The target was a DUF1493 family protein from an unclassified Duganella: MKNYIWNELENFVRKEVGVFPAKILKRDTSLEDDLDVTGDDSDIFMEKFFGHFQVNVGDFDIDRYFSGEGGGLLGMLTKAILLKNAGKPNKIPLTLGMLEKAIVLKIWDTKQIESGI

The starting antibody Fv, numbered sequentially along each chain, was: VH: EVQLQESGPSLVKPSQTLSLTCSVTGDSVSSDNWSWIRKFPGNKLEYMGYIISTGSTGYHPSLKSRISITRDTSKNQYYLQLNSVTTEDTATYYCARHNFDYWGQGTSVTVSS VL: DIVLTQSPATLSVTPGDSVSLSCRASQSVMRLLHWYQQKSHESPRLLIKYASTLESGIPSRFSGSGSGTDFTLSINSVETEDFGMYFCQQAFKFPQTFGGGTKLEIK

Backbone model:
């Protein structure tokens, strides 16, 4: 069951993001940082994700995971400072493992999705 | 065929706690995700919150300080508790499966002195 | 919170008429919008999910369209069983919110 869900998720991500065949996708792969899903692309990706896998939106908050403005030098410095301070950042990386958890749960529950981060 | 039915008091005094039960048949409370929704006078619907198969919960931010959703998997029931009610909590309360494909019949609750 | 504004508040029609009900969002909800019917003394019933996908068991005279901020529920040739309240709901951003409803009533 887990391998089936992971395979379906990987296929979806490769199709929707346009990932090169040689790139290895892992559960800790980040949508924004590793796959450059930002701005309007993040809205489109998440809408298609919820629709395709029929996952209830639950308490999902897109602004928790995506900057909307892109990285830039200031954004990169802000992220580095937040990681250095060991506190919770304003933007939490949304990983493929988190998407997989949401499919298993059939709902986005932030507390459960982010457990073990 | 999944069926849900709400039960609880129809009248609650201000400052008291509203407690409602949703009884589920045709599905297991422990294997699915469940919600509470209410409809105010004037037909305004409000999503109140949910409990998922693991027991984790999520609540509407305006209710977060006073709401609790729990379950008893051995009775196949889940519950709403809303503390410190006011007349503004007068509504018809619905339980529903997480995708809103099955709803209870609704129970009318009046908050009045 | 994302505000959904439904119009008109009341729509009076004769059975056989075709009608359109509007739902407008205060910000984009993409296509994560659902439609419900609620008849007198009944619970809500899911009609359309994801703006345009007809729920299983719903008559094909119902259809949905739109994306972003402007959505439409259409009923082709209204039947007497269709009278009641219609609500839209956004499922894009927590907390999910509902529109104020449109009452479809016999003329």
């Amino acid at each position: 069951m887990k391998n089936y869900i992971w395979n379906e998720l990987e296929n979806f991500v490769r199709k929707e993001v346009g990932v090169f065949p040689a790139k290895i996708l892992k559960r800790d792969t980040s949508l924004e940082d590793d796959l450059d899903v930002t701005g309007d692309d993040s809205d489109i990706f998440m809408e298609k994700f919820f629709g395709h896998f029929q996952v209830n939106v639950g308490d999902f908050d897109i602004d928790r995971y995506f900057s909307g403005e892109g990285g830039g030098l200031l954004g990169m410095l802000t992220k580095a400072i937040l990681l250095k301070n060991a506190g919770k950042p304003n933007k939490i990386p949304l990983t493929l493992g988190m998407l997989e958890k949401a499919i298993v749960l059939k709902i986005w529950d932030t507390k459960q999705i982010e457990s073990g981060i | 065929e999944v069926q849900l039915q709400e039960s609880g008091p129809s009248l609650v005094k201000p400052s008291q706690t509203l407690s409602l039960t949703c009884s589920v048949t045709g599905d297991s409370v422990s294997s699915d995700n469940w919600s509470w929704i209410r409809k105010f006078p004037g037909n305004k619907l409000e999503y109140m919150g949910y409990i998922i198969s693991t027991g984790s919960t999520g609540y509407h931010p305006s209710l977060k300080s006073r709401i609790s959703i729990t379950r008893d998997t051995s009775k196949n029931q889940y519950y709403l508790q809303l503390n410190s009610v006011t007349t503004e909590d007068t509504a018809t309360y619905y339980c529903a499966r997480h995708n809103f494909d099955y709803w209870g019949q609704g129970t009318s609750v009046t908050v009045s002195s | 919170d994302i505000v959904l504004t439904q119009s008109p508040a009341t729509l009076s029609v004769t059975p056989g008429d075709s009608v359109s009900l509007s739902c407008r969002a205060s910000q984009s909800v993409m296509r994560l919008l659902h439609w419900y019917q609620q008849k007198s003394h009944e619970s809500p019933r899911l009609l359309i999910k994801y703006a345009s996908t007809l729920e299983s068991g719903i008559p094909s005279r119902f259809s949905g369209s739109g994306s972003g901020t402007d959505f439409t529920l259409s009923i082709n040739s209204v039947e007497t069983e269709d009278f009641g309240m219609y609500f839209c709901q956004q499922a894009f951003k927590f907390p999910q919110t509902f529109g104020g409803g449109t009452k479809l009533e016999i003329k």

All structures and binding outcomes described here were computed predictions, with no affinity measurements behind them.

The first variant combined VH S56->N, VL R31->E and VL K93->S and was predicted to destabilize the complex severely. VH S56 had hydrogen-bonded to target D109, VL R31 had rested against target E47, and VL K93 had grazed target D63. The variant could not be placed reliably, so repulsion between VL E31 and target E47 was only a possible cause. The starting sequence remained the working design.

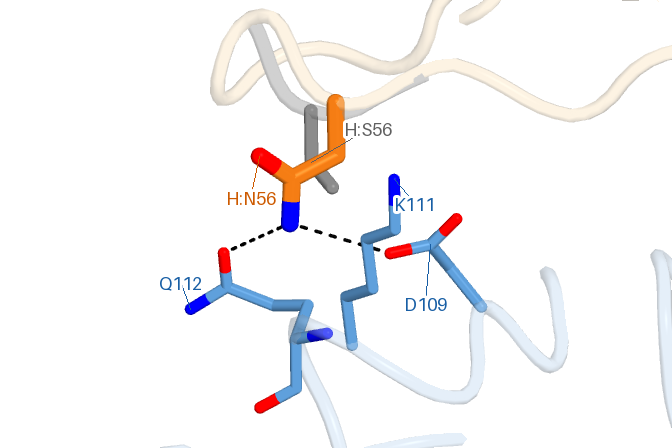
VH S56->N is shown near target D109, K111 and Q112, with the old side chain gray, the new one orange and target residues blue. Dashes in these pictures mark polar contacts in a single prediction; the text follows the consensus of the predictions, so the two can differ.

VL L54->R with VL F92->W was expected to enhance affinity greatly, and this variant became the working design. VL position 54 made no lasting target contact with either residue. In CDR-L3, F92 had only brushed target D43 and V57, whereas tryptophan lay against target D43, M46, E47, F50 and I62. The larger ring probably filled this partly hydrophobic, helical surface better, outweighing the lost contact between VL Q96 and target V57.

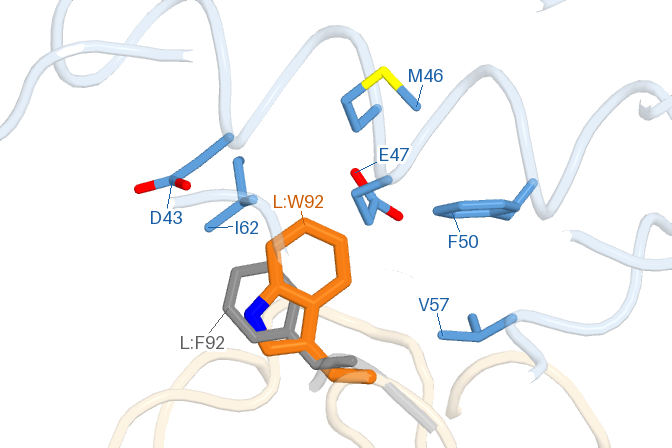
VL F92->W is shown with target D43, M46, E47, F50, V57 and I62.

A large reduction in affinity was expected from VH S56->D, VL R31->K and VL W92->F, which were discarded. VL K31 still touched target E47, but phenylalanine gave up the tryptophan's broad contacts. VH D56 also replaced a hydrogen bond to target D109 with a close approach of negative charges. Both changes plausibly contributed.

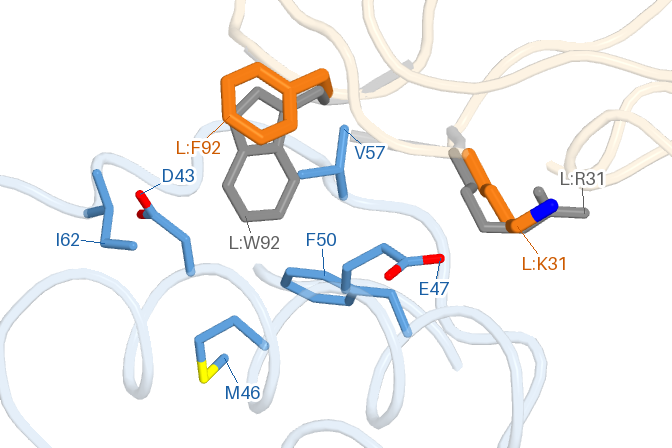
VL W92->F and VL R31->K are shown near target D43, M46, E47, F50 and I62.

VH S56->R with VH N99->F left predicted affinity about the same and was not adopted. The arginine formed a salt bridge with target D109 but approached the positive target K111, perhaps offsetting that attraction. VH F99 contacted target Q54, V55 and N56, a loop the asparagine had only skimmed, without a net benefit for the pair.

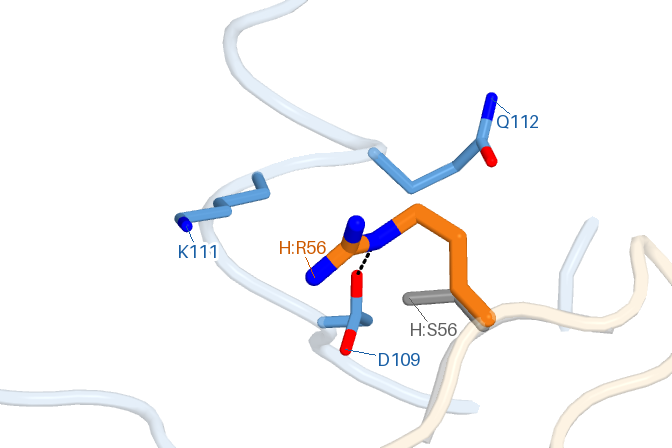
VH S56->R is shown beside target D109, K111 and Q112.

Pairing VH I52->S with VH S56->R was predicted to destabilize the complex strongly, and the working design stood. VH I52 had nestled among target L105, I107, D109 and Q112, while serine offered only a hydrogen bond to Q112. VH Y50 and VL Q96 also lost their contacts with target G58. Because the arginine made the same contacts as in the preceding variant, losing the isoleucine's nonpolar bulk was the likelier cause.

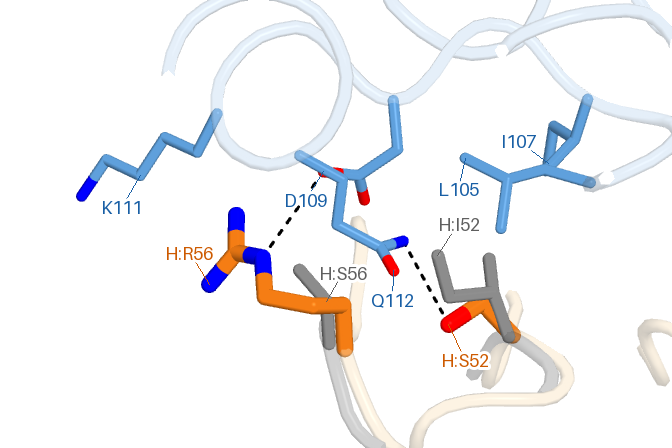
VH S56->R and VH I52->S are shown with target L105, I107, D109, K111 and Q112.

VH G58->S and VL A91->E together were predicted to stabilize the complex, and both entered the working design. Serine added a hydrogen bond to target D59 where glycine had made no lasting contact. The alanine had scarcely reached target V57, but glutamate lay along target N56 and V57, hydrogen-bonding to the former and to the backbone of the latter. VH H98 gained a further hydrogen bond to target N56. Exposed polar groups probably made this loop receptive, although neither swap was tested alone.

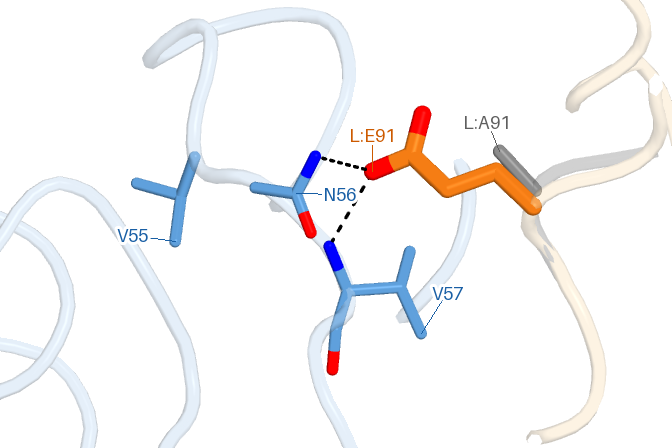
VL A91->E is shown alongside target V55, N56 and V57.

The variant carrying VH I52->N and VL M30->R was expected to reduce affinity and was set aside. VL R30 formed salt bridges with target D40 and E47 but lost the methionine's contact with target I44. VH N52 traded the isoleucine's packing for a hydrogen bond to target D109. The new polar interactions apparently did not repay the lost nonpolar ones.

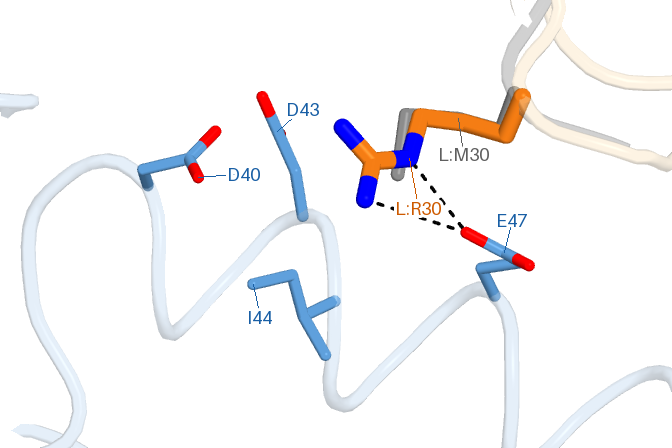
VL M30->R is shown with target D40, D43, I44 and E47.

VL L32->Y and VL F94->Y were predicted to destabilize the complex and were not kept. Both tyrosines preserved their predecessors' contacts, and VL Y32 added a hydrogen bond to the backbone of target E47. Elsewhere, VH D32 lost its salt bridge with target K106, and VH N33 and I52 lost hold of target L105. The added bulk may have shifted how the Fv sat.

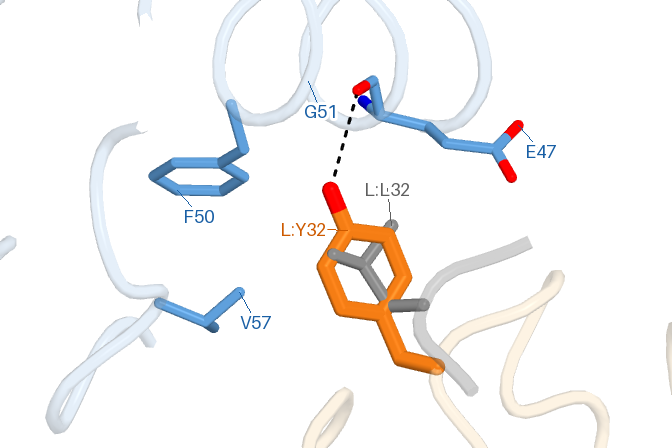
VL L32->Y is shown near target E47, F50, G51 and V57.

No appreciable change in affinity was expected from VH H98->T, VL Y50->M and VL E91->N, so the working design stayed. VH T98 kept the backbone hydrogen bond to target N56 but lost the side-chain bond and the contact with target I107. VL M50 only grazed target G51, where tyrosine had rested. VL N91 lost the glutamate's hydrogen bonds while still contacting target V57, suggesting that those bonds were dispensable here.

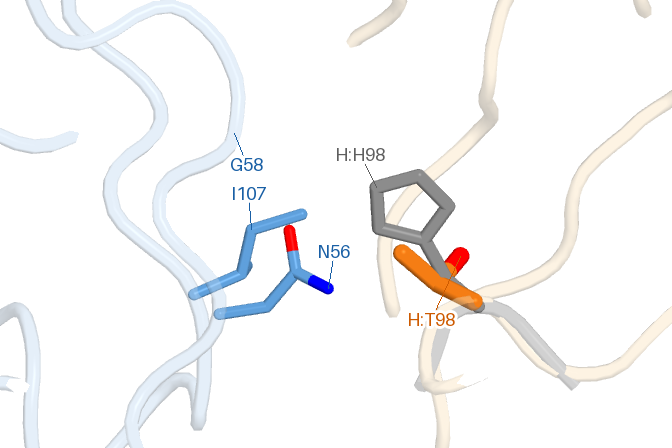
VH H98->T is shown with target N56, G58 and I107.

With VH S31->N and VL Y50->W, predicted stability was essentially unchanged, and neither swap was retained. The tryptophan extended the tyrosine's contact with target G51 to E47 and F50, while VH position 31 lost a faint contact with target K106. The links from VH D32, N33 and I52 to target K106 and L105 also disappeared, possibly cancelling any gain.

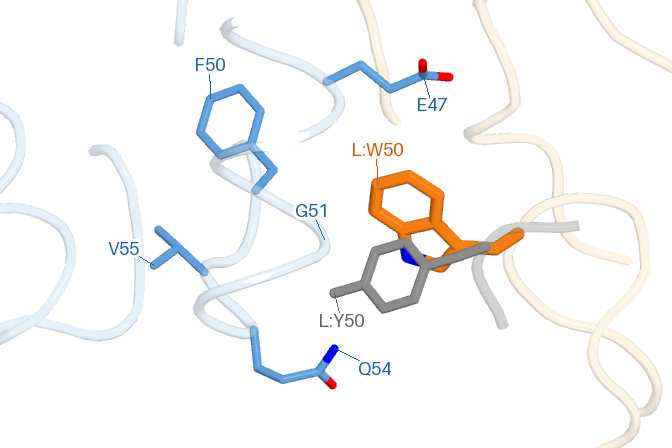
VL Y50->W is shown beside target E47, F50, G51, Q54 and V55.

The reversions VL E91->A and VL W92->F were expected to reduce affinity sharply and were rejected. Alanine lost the hold on target N56 and V57, and phenylalanine only skimmed target V57 and F60 in place of the tryptophan's helical patch. This supported a central role for these CDR-L3 positions without separating their contributions.

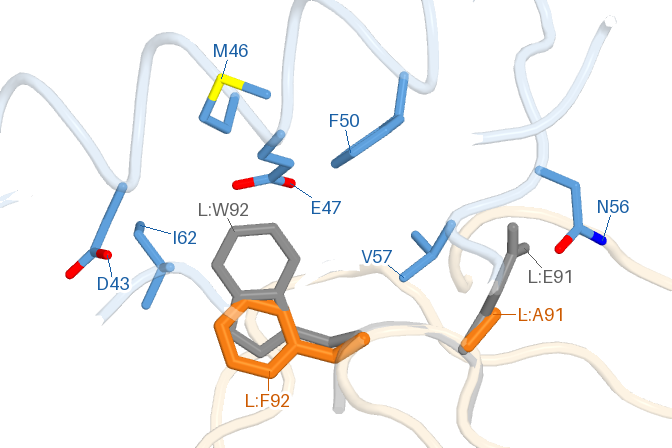
VL W92->F and VL E91->A are shown with target D43, M46, E47, F50, N56, V57 and I62.

VH S31->A with VL M30->F was predicted to be neutral and was not carried forward. Alanine, like serine, hardly reached target K106. Phenylalanine kept the methionine's contacts with target D43 and E47 but not I44, so an aromatic ring offered no evident advantage against this helix.

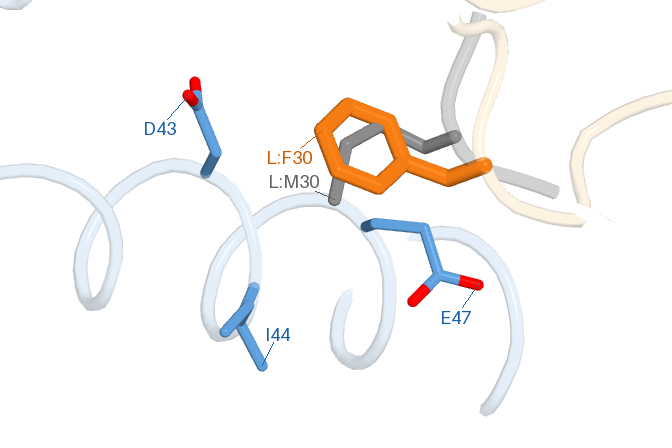
VL M30->F is shown against target D43, I44 and E47.

Expected affinity held steady with VH T57->V and VL M30->L, leaving the working design as it was. VH position 57 stayed at the fringe, near target K111. Leucine contacted target D43 and E47 without I44, again suggesting tolerance for different nonpolar residues at VL position 30. The hydrogen bond from VH S58 to target D59 vanished at no apparent net cost.

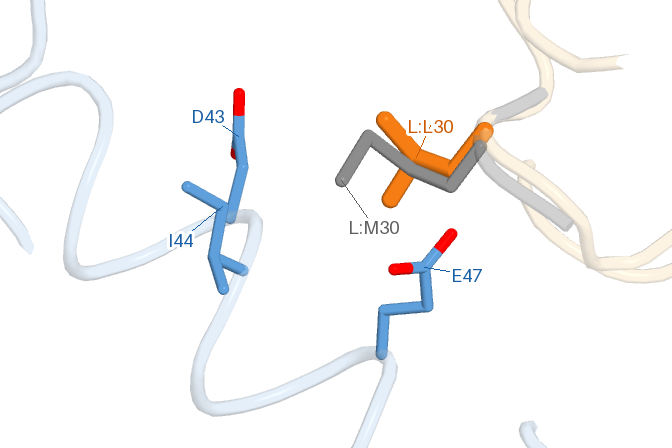
VL M30->L is shown against target D43, I44 and E47.

Together, VH Y50->P, VL Y50->E and VL F94->L were predicted to destabilize the complex and were dropped. VH Y50 had covered target G58 and I107 and hydrogen-bonded to target D109, whereas proline just brushed I107. VL E50 made only glancing contacts around target G51, and VL L94 still met target D59. Removing the VH tyrosine seemed the likeliest cause, especially as nearby VH T54 and S58 lost hydrogen bonds too.

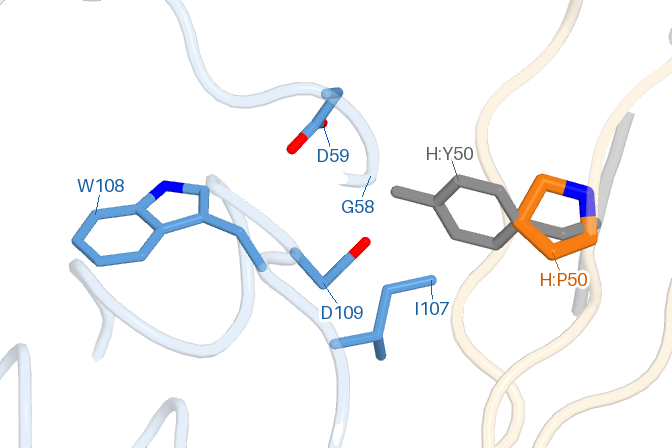
VH Y50->P is shown with target G58, D59, I107, W108 and D109.

VH H98->N, VH F100->L and VL L32->I were expected to enhance affinity and joined the working design. VH N98 kept the backbone and side-chain hydrogen bonds to target N56, which gained VH N99 as a bonding partner and lost VL E91. VH position 100 made no lasting target contact before or after, and VL I32 retained target E47 but not V57. CDR-H3 may have settled better around target N56, but the contacts did not clearly explain the gain.

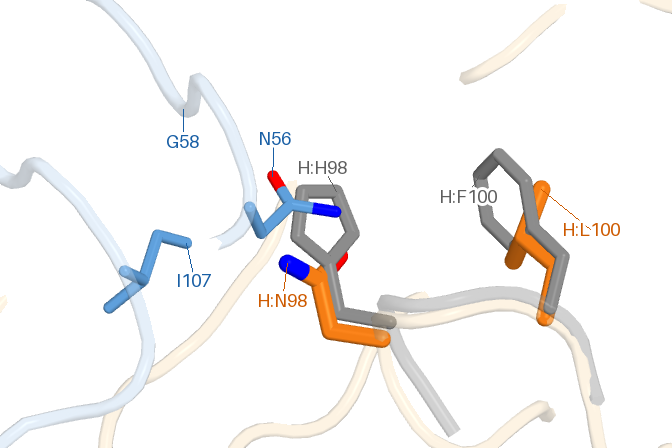
VH H98->N and VH F100->L are shown with target N56, G58 and I107.

Severe destabilization was predicted for VH I52->W, VH T57->Q and VL K49->E, and none was kept. Beforehand, VH I52 had fitted against target L105, I107, D109 and Q112, the VH T57 backbone had hydrogen-bonded to target K111, and framework residue VL K49 had done so to target Q54. No dependable binding geometry emerged, so crowding by the tryptophan remained conjecture.

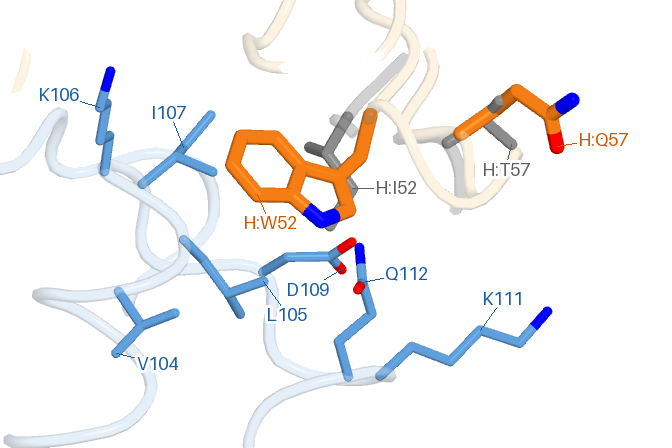
VH I52->W and VH T57->Q are shown near target L105, I107, D109, K111 and Q112.

VH T54->S with VL E91->D was expected to reduce affinity and was not adopted. Serine preserved the threonine's hydrogen bond and contact with target Q112. Aspartate, one methylene shorter than glutamate, scarcely reached target N56 and V57 and lost the bond to the V57 backbone. Since asparagine had kept contact with target V57 in a neutral variant, that contact appeared to matter more than negative charge.

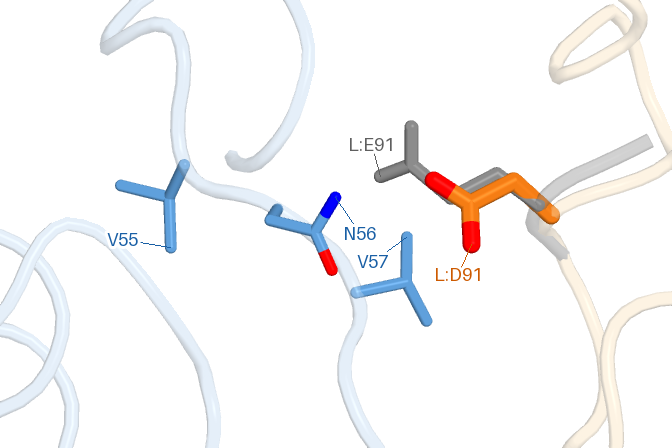
VL E91->D is shown alongside target V55, N56 and V57.

The best design overall carried VH G58->S, H98->N and F100->L with VL L32->I, L54->R, A91->E and F92->W, and was expected to enhance affinity greatly over the start. Its sequence was: VH: EVQLQESGPSLVKPSQTLSLTCSVTGDSVSSDNWSWIRKFPGNKLEYMGYIISTGSTSYHPSLKSRISITRDTSKNQYYLQLNSVTTEDTATYYCARNNLDYWGQGTSVTVSS VL: DIVLTQSPATLSVTPGDSVSLSCRASQSVMRILHWYQQKSHESPRLLIKYASTRESGIPSRFSGSGSGTDFTLSINSVETEDFGMYFCQQEWKFPQTFGGGTKLEIK

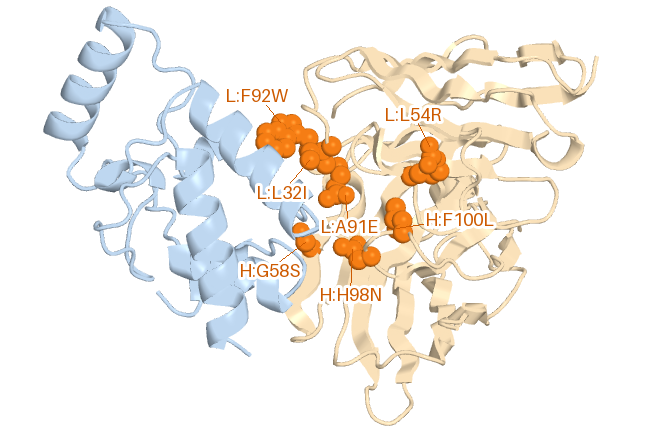
The whole final complex is shown with the target pale blue, the binder pale orange and side chains that differ from the start as orange spheres.

Overall, the predictions favored a binder that engaged three regions. On the target's helical surface around M46, E47 and F50, they preferred tryptophan at VL 92, supported by a nonpolar residue at VL 30 and a compact aliphatic one at VL 32. Along the target loop from N56 to D59, they favored a VL 91 side chain that stayed against target V57, such as glutamate, with small hydrogen-bonding residues at VH 58, 98 and 99. Across target L105 to Q112, they favored isoleucine at VH 52 and tyrosine at VH 50, flanked by small hydroxyl-bearing residues at VH 54 and 56.

Disfavored variants shrank VL W92, replaced VH I52 or Y50, put alanine or aspartate at VL 91, placed tyrosines at VL 32 and 94, or introduced acidic residues beside target E47 or D109. Added salt bridges did not rescue variants that lost nonpolar packing. Because every variant combined swaps, these preferences for single positions remained inferences.